Client: My target is a DUF427 domain-containing protein from Phyllobacteriaceae: MQPLAANSARHPGALTITPFNGTVTVRFSDAIVASTERAKVLHEEGHDPVFYIPFEDIYFDLLEKTNTTRRSPSKGTASYWRVHAVGGSADDFMWAYETPDTPAKAIARHGAFDPDKARIDADPAEDKRHTPHIPE

The starting design is a 90-residue minibinder: MPLSPAELREILAAIFIARVEQKPEVVEYLRETFGDNWPEVISQYLTRAPDPDIEFVVRIAQGGPTEQAYGQVFFLMRQFVRRQERRAAQ

Predicted structure:
Amino acid sequence: MQPLAANSARHPGALTITPFNGTVTVRFSDAIVASTERAKVLHEEGHDPVFYIPFEDIYFDLLEKTNTTRRSPSKGTASYWRVHAVGGSADDFMWAYETPDTPAKAIARHGAFDPDKARIDADPAEDKRHTPHIPE
Amino acid sequence: MPLSPAELREILAAIFIARVEQKPEVVEYLRETFGDNWPEVISQYLTRAPDPDIEFVVRIAQGGPTEQAYGQVFFLMRQFVRRQERRAAQ
Repeated sequence: MQPLAANSARHPGALTITPFNGTVTVRFSDAIVASTERAKVLHEEGHDPVFYIPFEDIYFDLLEKTNTTRRSPSKGTASYWRVHAVGGSADDFMWAYETPDTPAKAIARHGAFDPDKARIDADPAEDKRHTPHIPE
Repeated sequence: MPLSPAELREILAAIFIARVEQKPEVVEYLRETFGDNWPEVISQYLTRAPDPDIEFVVRIAQGGPTEQAYGQVFFLMRQFVRRQERRAAQ
């Protein structure tokens, strides 16, 4: 007899996707791969937080989509990109969920970067409400 | 007498514009992407961008500009312009 509730597998971790207020820059060696003020942070139970950057803020000229895919139970199937720059290349540098499952819908058309291969710099935005400004 | 950081950026902008003007294919790209006022866009970017962006541009310029180097600088310029447009709309 299989015990109920006490032995139930945990559901895939809950996802929280929140906007990052600030600038995120992604580099491979000395090359700039992404620069955005519209990054999102994906929080998933049991995982480190991950920046997701809109495709329109990614410099795809350095990236090559490959045949590598990986399935995530909570997010869908990730596609992978390799990076090429002067002085080197790296496989599986960026991934994206092109048709994410419902919990991850907010990161559709966003790329995430391997922190062991990419330099990711995040600069939180300053509070501008205390500075009077007359528009030009 | 030593130049201020702002004066160095103005000189960098003038040098970069002059180099671009020697390359008709690059000028065509800039006109299509940023409009006929592209020299002013370069000047505004190089005088106003954060120091890490300028350090990147200087390093690329010192190494002799390649097509990839131009592409990355112009990508950063586009992101800078888009950022300024968003701030102006707030």

How does it sit?

Consultant: The structures and the effects of mutations are all computed predictions, not measurements. The binder's fourth and fifth helices lie against target strands and loops. Its Phe56 and Leu76 rest on target Ile32, while Phe75 lies among target Ile32, Ala34, Asp57, Ile58 and Tyr59. Binder Gln72 and Gln79 hydrogen-bond to the target's backbone, and arginines pair with target Asp30, Glu37 and Asp57.

Client: With that as the baseline, what's Phe75Leu likely to do to binding?

Consultant: Likely diminish it greatly. The binder's fifth helix loses the ring that spans the patch from target Ile32 to Tyr59, and no reliable docking is found. Leucine is hydrophobic too, but probably too small to cover that surface.

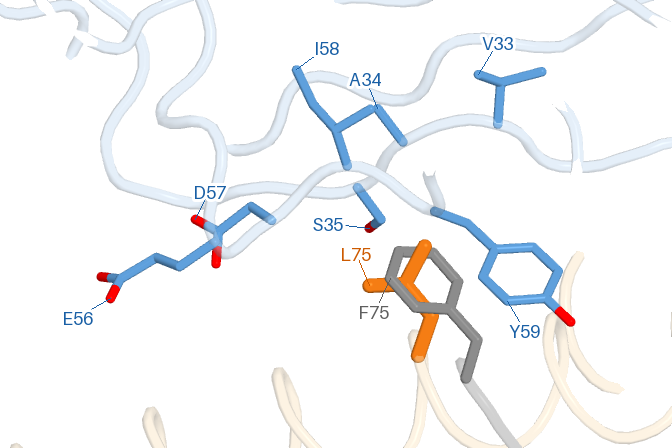
Phe75Leu near target Ala34, Asp57, Ile58 and Tyr59, with the old side chain gray, the new one orange and target residues blue. In every panel, a dashed line is a polar contact in that particular model; only those that persist from model to model count as bonds in the text.

Client: Does the Gln68Asn variant show enhanced affinity over the baseline?

Consultant: No, predicted affinity is comparable, so Gln68 stays. Either amide, early in the binder's fifth helix, rests against target Leu62. Binder Arg78 and Arg83 gain hydrogen bonds to the target, with no evident net benefit.

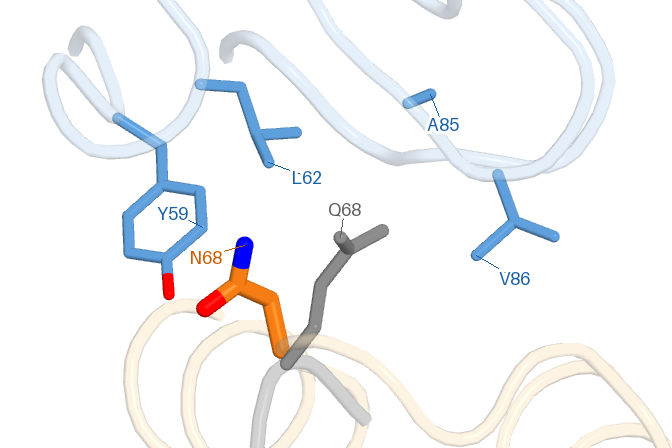
Gln68Asn beside target Tyr59, Leu62, Ala85 and Val86.

Client: Should Gln79Ser be considered a gain-of-binding variant?

Consultant: No, it is predicted to lose binding heavily. From the binder's fifth helix, Gln79 hydrogen-bonds to target Asp57 and the backbone of Ser35. With serine the binder's placement becomes uncertain, perhaps because so short a side chain cannot reach them.

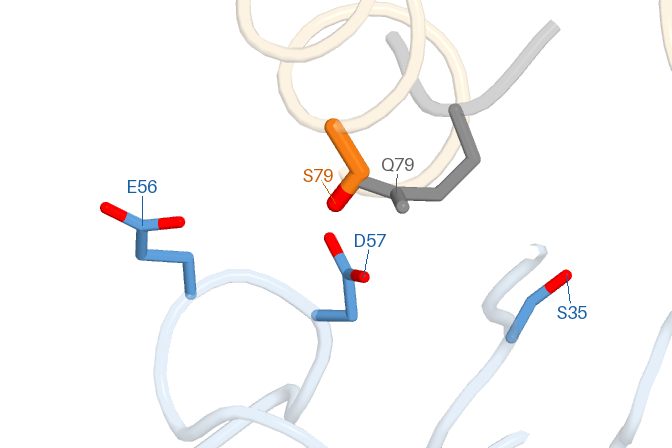
Gln79Ser beside target Ser35, Glu56 and Asp57.

Client: How would you classify Phe56His: enhancing, neutral or detrimental?

Consultant: Enhancing, by prediction, and it becomes the baseline. Histidine in the fourth helix leans on target Ile32 as phenylalanine does. Binder Gln72 now also packs against that isoleucine, and binder Gln68 meets target Val86 and bonds to its backbone. A smaller, more polar ring may let the neighboring helix settle better.

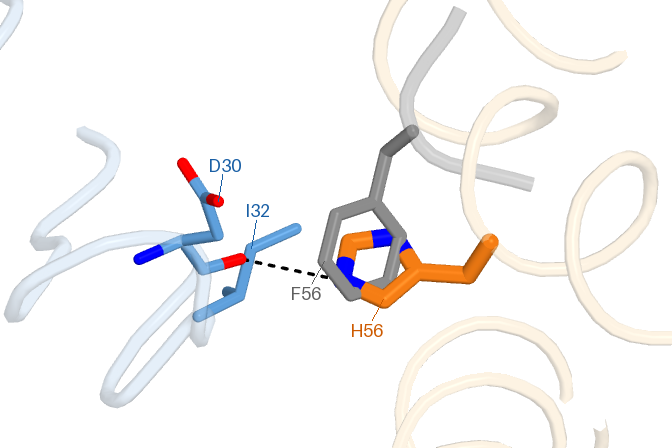
Phe56His beside target Asp30 and Ile32.

Client: After Pro39Arg/Gly71Gln, does the binder attach better than before?

Consultant: No, it is expected to attach far less well. Binder position 39, in the third helix, has no lasting target contact either way, and position 71, in the fifth, only grazes target Tyr59. Binder Asp53 gains contacts, but Gln68 and Arg83 lose hydrogen bonds to target Val86 and Ser35. Neither mutation can be singled out.

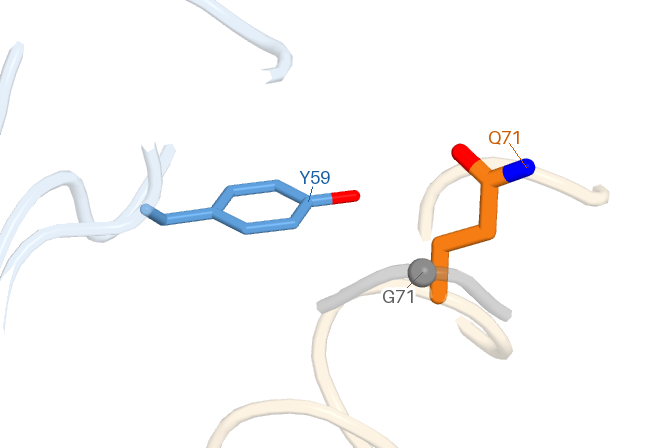
Gly71Gln beside target Tyr59.

Client: Does Leu46Ala/Gly71Gln weaken binding?

Consultant: Yes, the predicted loss is large. Binder position 71 again just brushes target Tyr59, while binder Arg83 trades its salt bridge with target Glu37 for a bond to the backbone of Ser35. Position 46 is outside the interface, so trimming it might loosen the binder's third helix, though this trial doesn't isolate that.

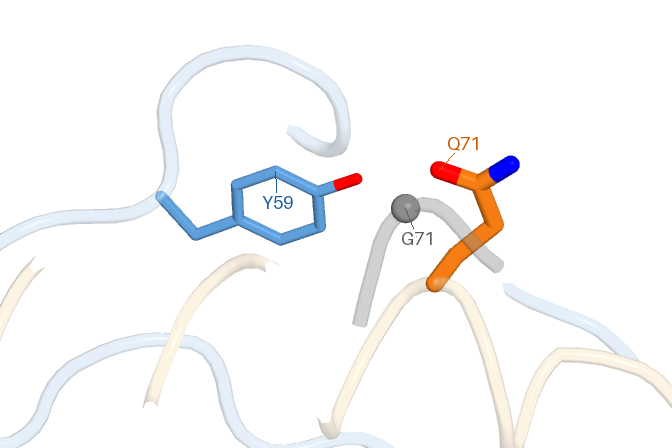
Gly71Gln with target Tyr59 alongside.

Client: What's Gly71Gln/Gln79Leu likely to do to binding?

Consultant: Likely enhance it, and both mutations join the baseline. Binder Leu79 packs against target Ser35 and Asp57 in place of glutamine's hydrogen bonds, while Gln71 hardly meets target Tyr59. Binder Asp53 picks up target Ile32 and Ser35, and His56 reaches target Arg27, although Phe75 lets go of target Ala34 and Arg83 of target Ser35. Given the serine result, bulk at 79 may matter more than hydrogen bonding, but the credit belongs to the pair.

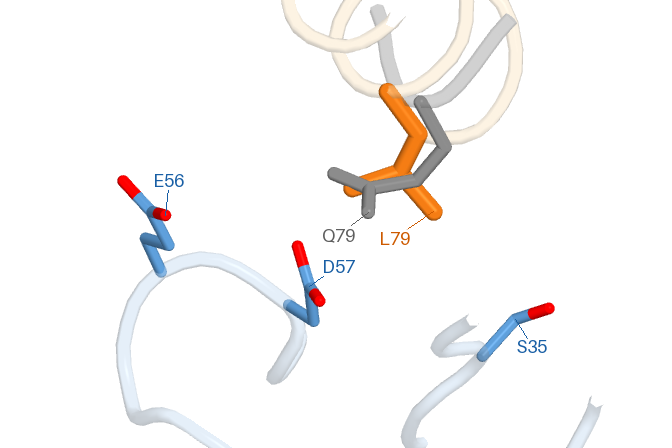
Gln79Leu beside target Ser35, Glu56 and Asp57.

Client: Does Leu30Ile show enhanced affinity over this baseline?

Consultant: No, predicted affinity is sharply diminished. Neither side chain, in the binder's second helix, holds on to the target, yet binder Arg83 loses its salt bridge to target Glu37. Isoleucine branches close to the backbone and may disturb the helix or its packing.

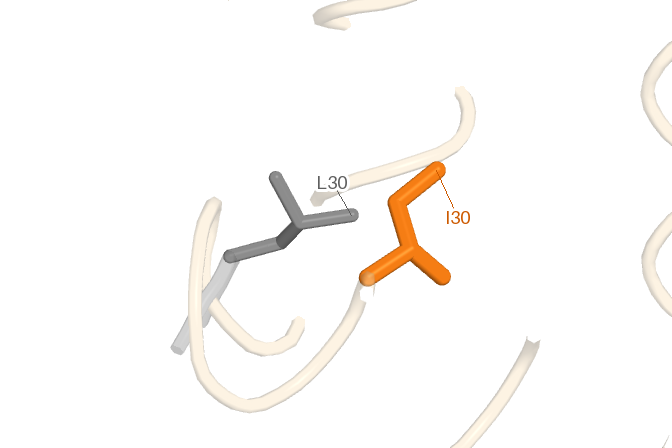
Leu30Ile, with the old binder laid onto the new pose and no target residue near enough to draw.

Client: Is Leu8Arg/Pro52Lys a gain-of-binding variant?

Consultant: No, computed binding drops steeply. Binder position 8, in the first helix, stays out of the interface. In the fourth helix, Pro52 only skims target Arg27, whereas lysine lies against it and pairs with target Asp123. Despite that and other new polar contacts, binder Asp53 loses target Ile32 and Ser35, and His56 loses target Arg27.

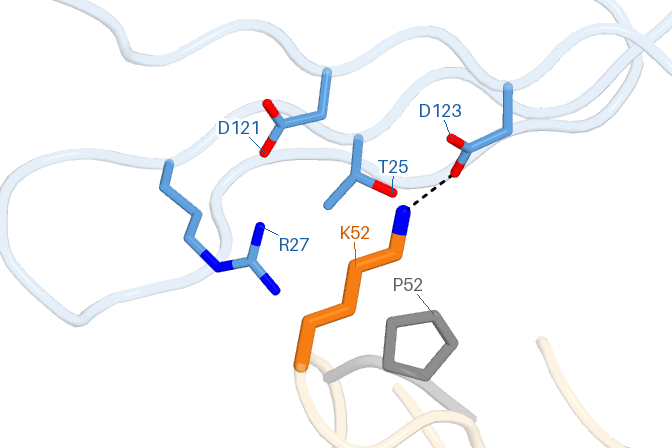
Pro52Lys near target Arg27 and Asp123, with the old binder laid onto the new pose.

Client: Is Pro39Arg/Pro52Lys enhancing, neutral or detrimental?

Consultant: Strongly detrimental, in the prediction. Binder Arg39, like the proline, finds no steady partner on the target. Lys52 pairs with target Asp123 and bonds through its own backbone to target Arg27, but binder Asp53 and His56 lose the same contacts as in the previous trial.

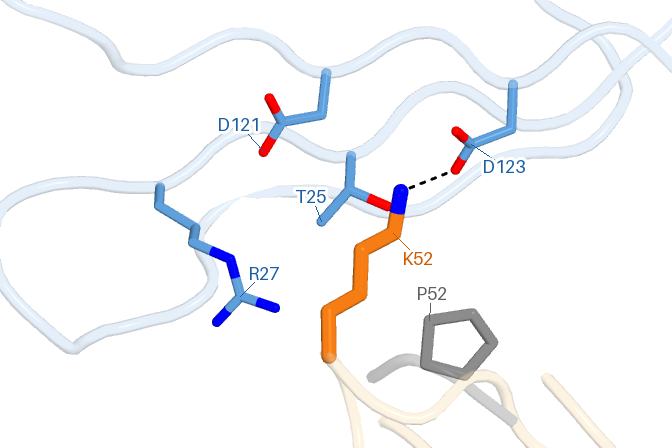
Pro52Lys beside target Thr25, Arg27, Asp121 and Asp123.

Client: With Pro52Lys alone, does the binder attach better?

Consultant: No, it is modelled as attaching much less well, so this mutation suffices for a large loss. The bridge to target Asp123 forms again, and binder Asp53 and His56 again give up those contacts. Proline's rigid backbone plausibly sets up this end of the helix, which a new salt bridge doesn't repay.

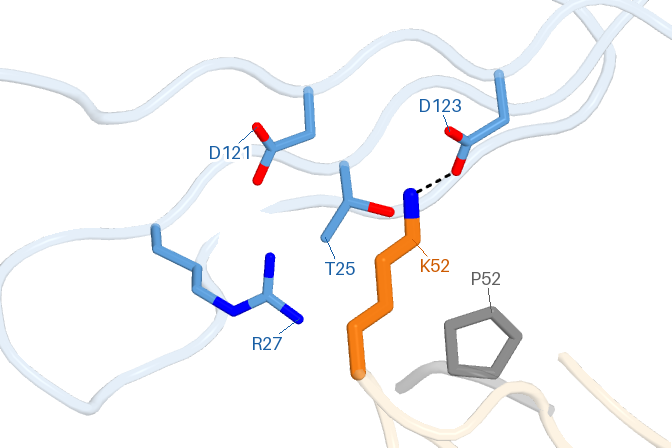
Pro52Lys with target Thr25, Arg27, Asp121 and Asp123 drawn.

Client: Does Phe75Tyr/Leu76Val weaken binding?

Consultant: Yes, it is predicted to. Binder Tyr75 keeps target Tyr59, adds Ile32 and bonds to the backbones of Ser35 and Asp57, but no longer packs against Asp57 and Ile58. Binder Val76 scarcely reaches target Ile32, where leucine sits snugly. Lost packing may outweigh the new bonds, though either mutation could be responsible.

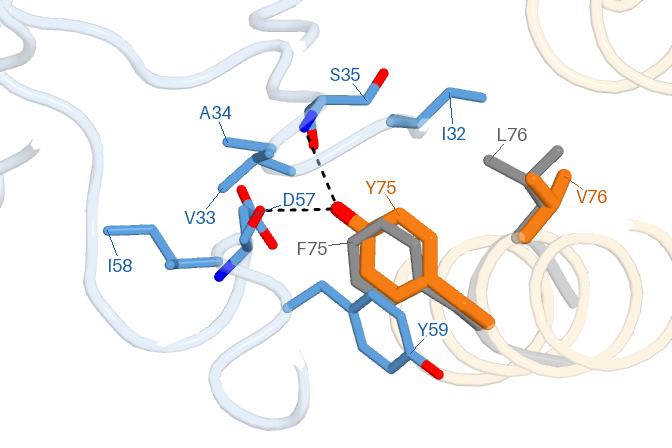
Phe75Tyr/Leu76Val among target Ile32, Ser35, Asp57, Ile58 and Tyr59.

Client: What's Arg19Lys likely to do to binding?

Consultant: Likely diminish it. The swap keeps a positive charge in the binder's first helix, and neither residue consistently touches the target. The contacts don't explain this result.

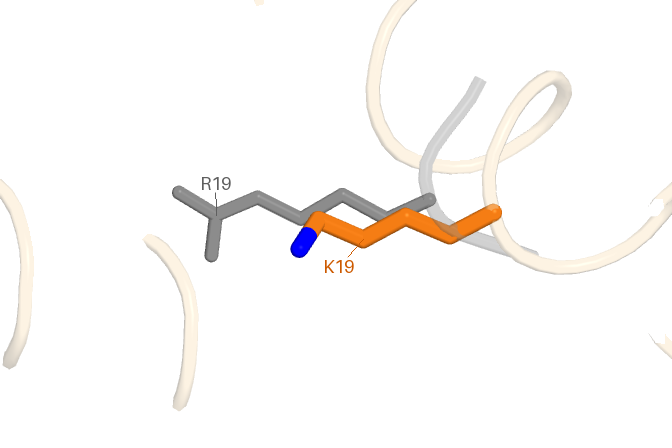
Arg19Lys, with no target residue close enough to draw.

Client: Does Arg19Lys/Glu67Leu show enhanced affinity over the baseline?

Consultant: No, expected affinity is greatly diminished, and no dependable binding arrangement emerges. Binder Glu67, in the fifth helix, has no regular target contact in the baseline, just like Arg19. The loss exceeds that of Arg19Lys alone, suggesting that replacing this charge with a greasy side chain adds indirect harm.

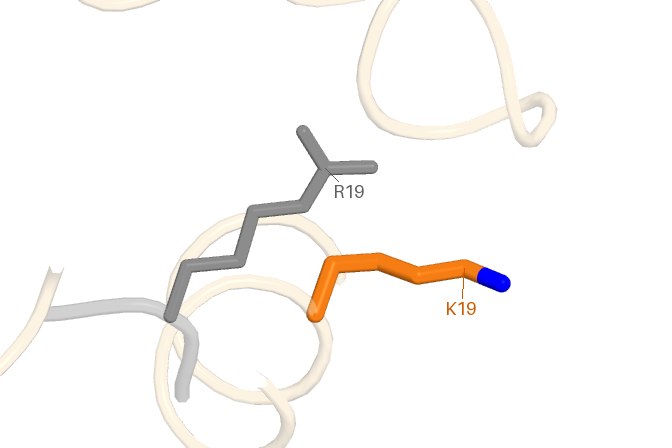
Arg19Lys, with the variant laid onto the earlier design's pose and no target residue in drawing range.

Client: Should Asp51Ser count as a gain-of-binding variant?

Consultant: No, it loses much of its predicted binding and cannot be placed with confidence. Binder Asp51 sits in the loop just before the fourth helix, without a stable target contact. Aspartate often stabilizes the start of a helix, but serine can too, so that explanation is tentative.

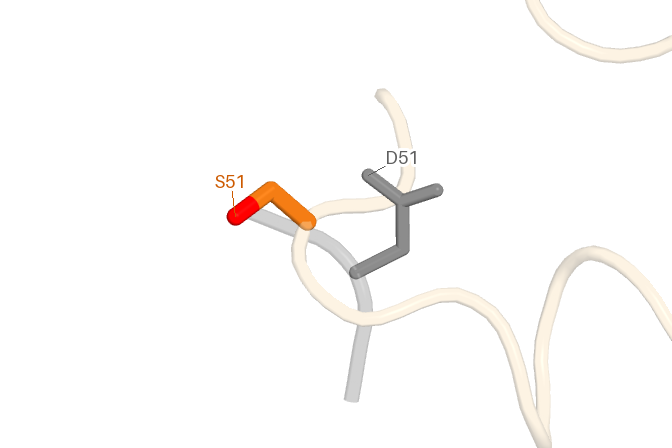
Asp51Ser, with no target residue near enough to show.

Client: How would you classify Asp53Glu?

Consultant: Severely detrimental to modelled affinity. In the binder's fourth helix, Asp53 hydrogen-bonds to target Thr25 and Ser35 and touches Ile32. Glutamate keeps only Ser35, and the binder shifts: Pro50 and Pro52 gain contacts, but His56 loses its links to target Arg27 and Asp30, and binder Ile60 leaves that aspartate. The extra length probably pushes the helix out of position.

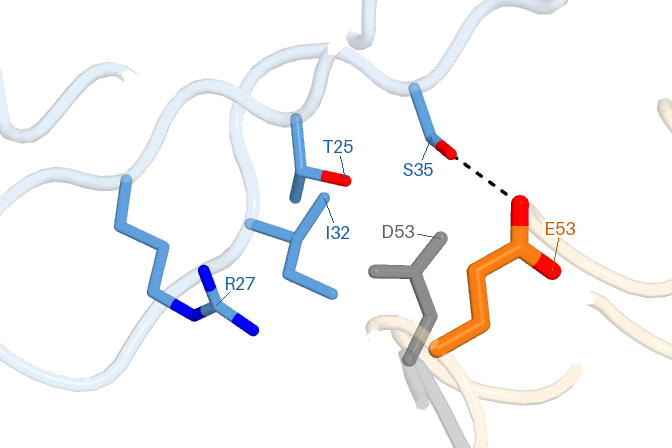
Asp53Glu beside target Thr25, Arg27, Ile32 and Ser35.

Client: After Thr47Ala, does the binder attach better?

Consultant: No, it is predicted to attach far less well, with no trustworthy docked structure. Binder Thr47, in the third helix, has no persistent target contact, so the interface offers no explanation. It may support the binder's own fold.

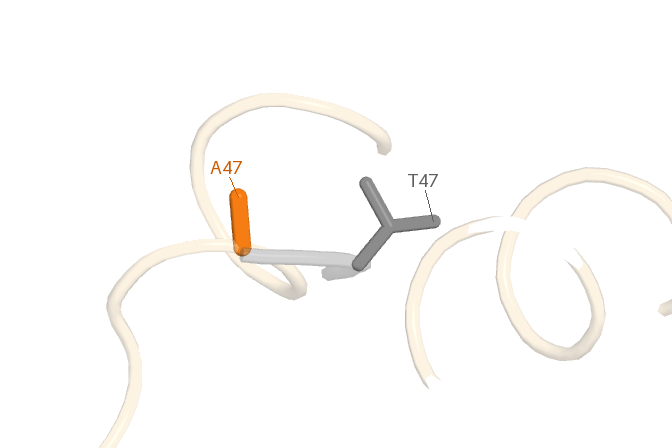
Thr47Ala, with the variant laid onto the earlier design's pose and no target residue close enough to draw.

Client: Does Asp53Asn weaken binding?

Consultant: No, it strengthens predicted binding and becomes the baseline. Binder Asn53 retains the packing with target Ile32 and the hydrogen bond to Ser35, though not the bond to Thr25. Asparagine has aspartate's length without its charge, so it may be cheaper to shield from water beside the isoleucine.

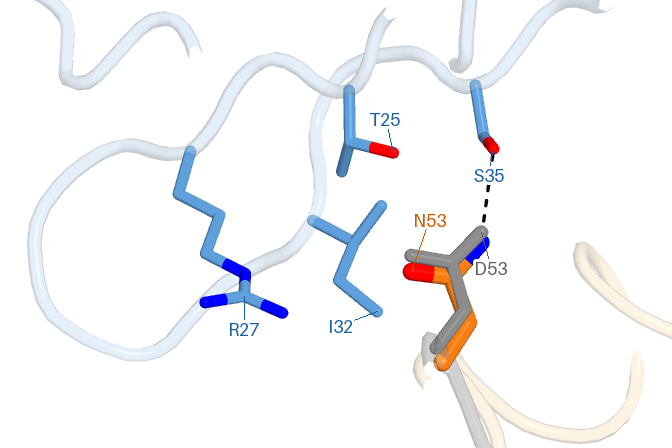
Asp53Asn beside target Thr25, Arg27, Ile32 and Ser35.

Client: Which design is best overall?

Consultant: The one carrying Asp53Asn/Phe56His/Gly71Gln/Gln79Leu. Its interface is confidently modelled, and it is predicted to bind far better than the start: MPLSPAELREILAAIFIARVEQKPEVVEYLRETFGDNWPEVISQYLTRAPDPNIEHVVRIAQGGPTEQAYQQVFFLMRLFVRRQERRAAQ

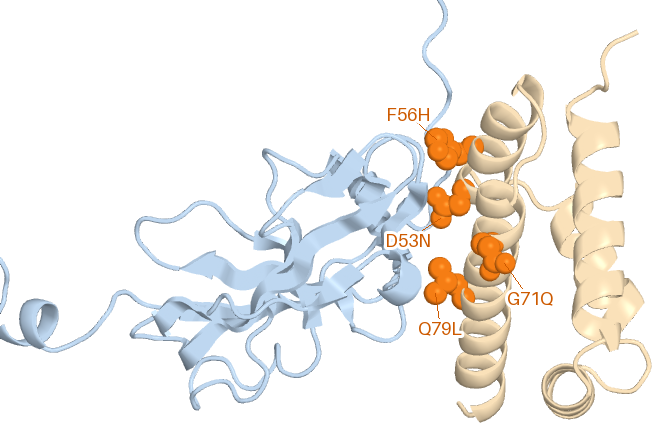
The whole final complex, with the target pale blue, the binder pale orange and side chains that differ from the start as orange spheres.

Client: So what does this target want from a binder?

Consultant: The predictions favor two helices covering target Ile32 and the patch around Ala34, Ile58 and Tyr59. On the binder's fifth helix, that means phenylalanine at 75, leucine at 76 and a substantial side chain at 79, with leucine doing well in company with Gln71. Binder Gln68 and Gln72 bond to the target's backbone at Val86 and Ile32, and binder Arg87 pairs with target Glu37. On the fourth helix, they favor proline at 52, a short neutral amide at 53 and histidine at 56.

They argue against shrinking binder positions 75 or 79, lengthening 53, or gaining a salt bridge from 52 at the expense of neighboring contacts. They also discourage treating residues outside the interface as free to change, since even modest swaps at binder positions 19, 30, 47 and 51 cost predicted binding.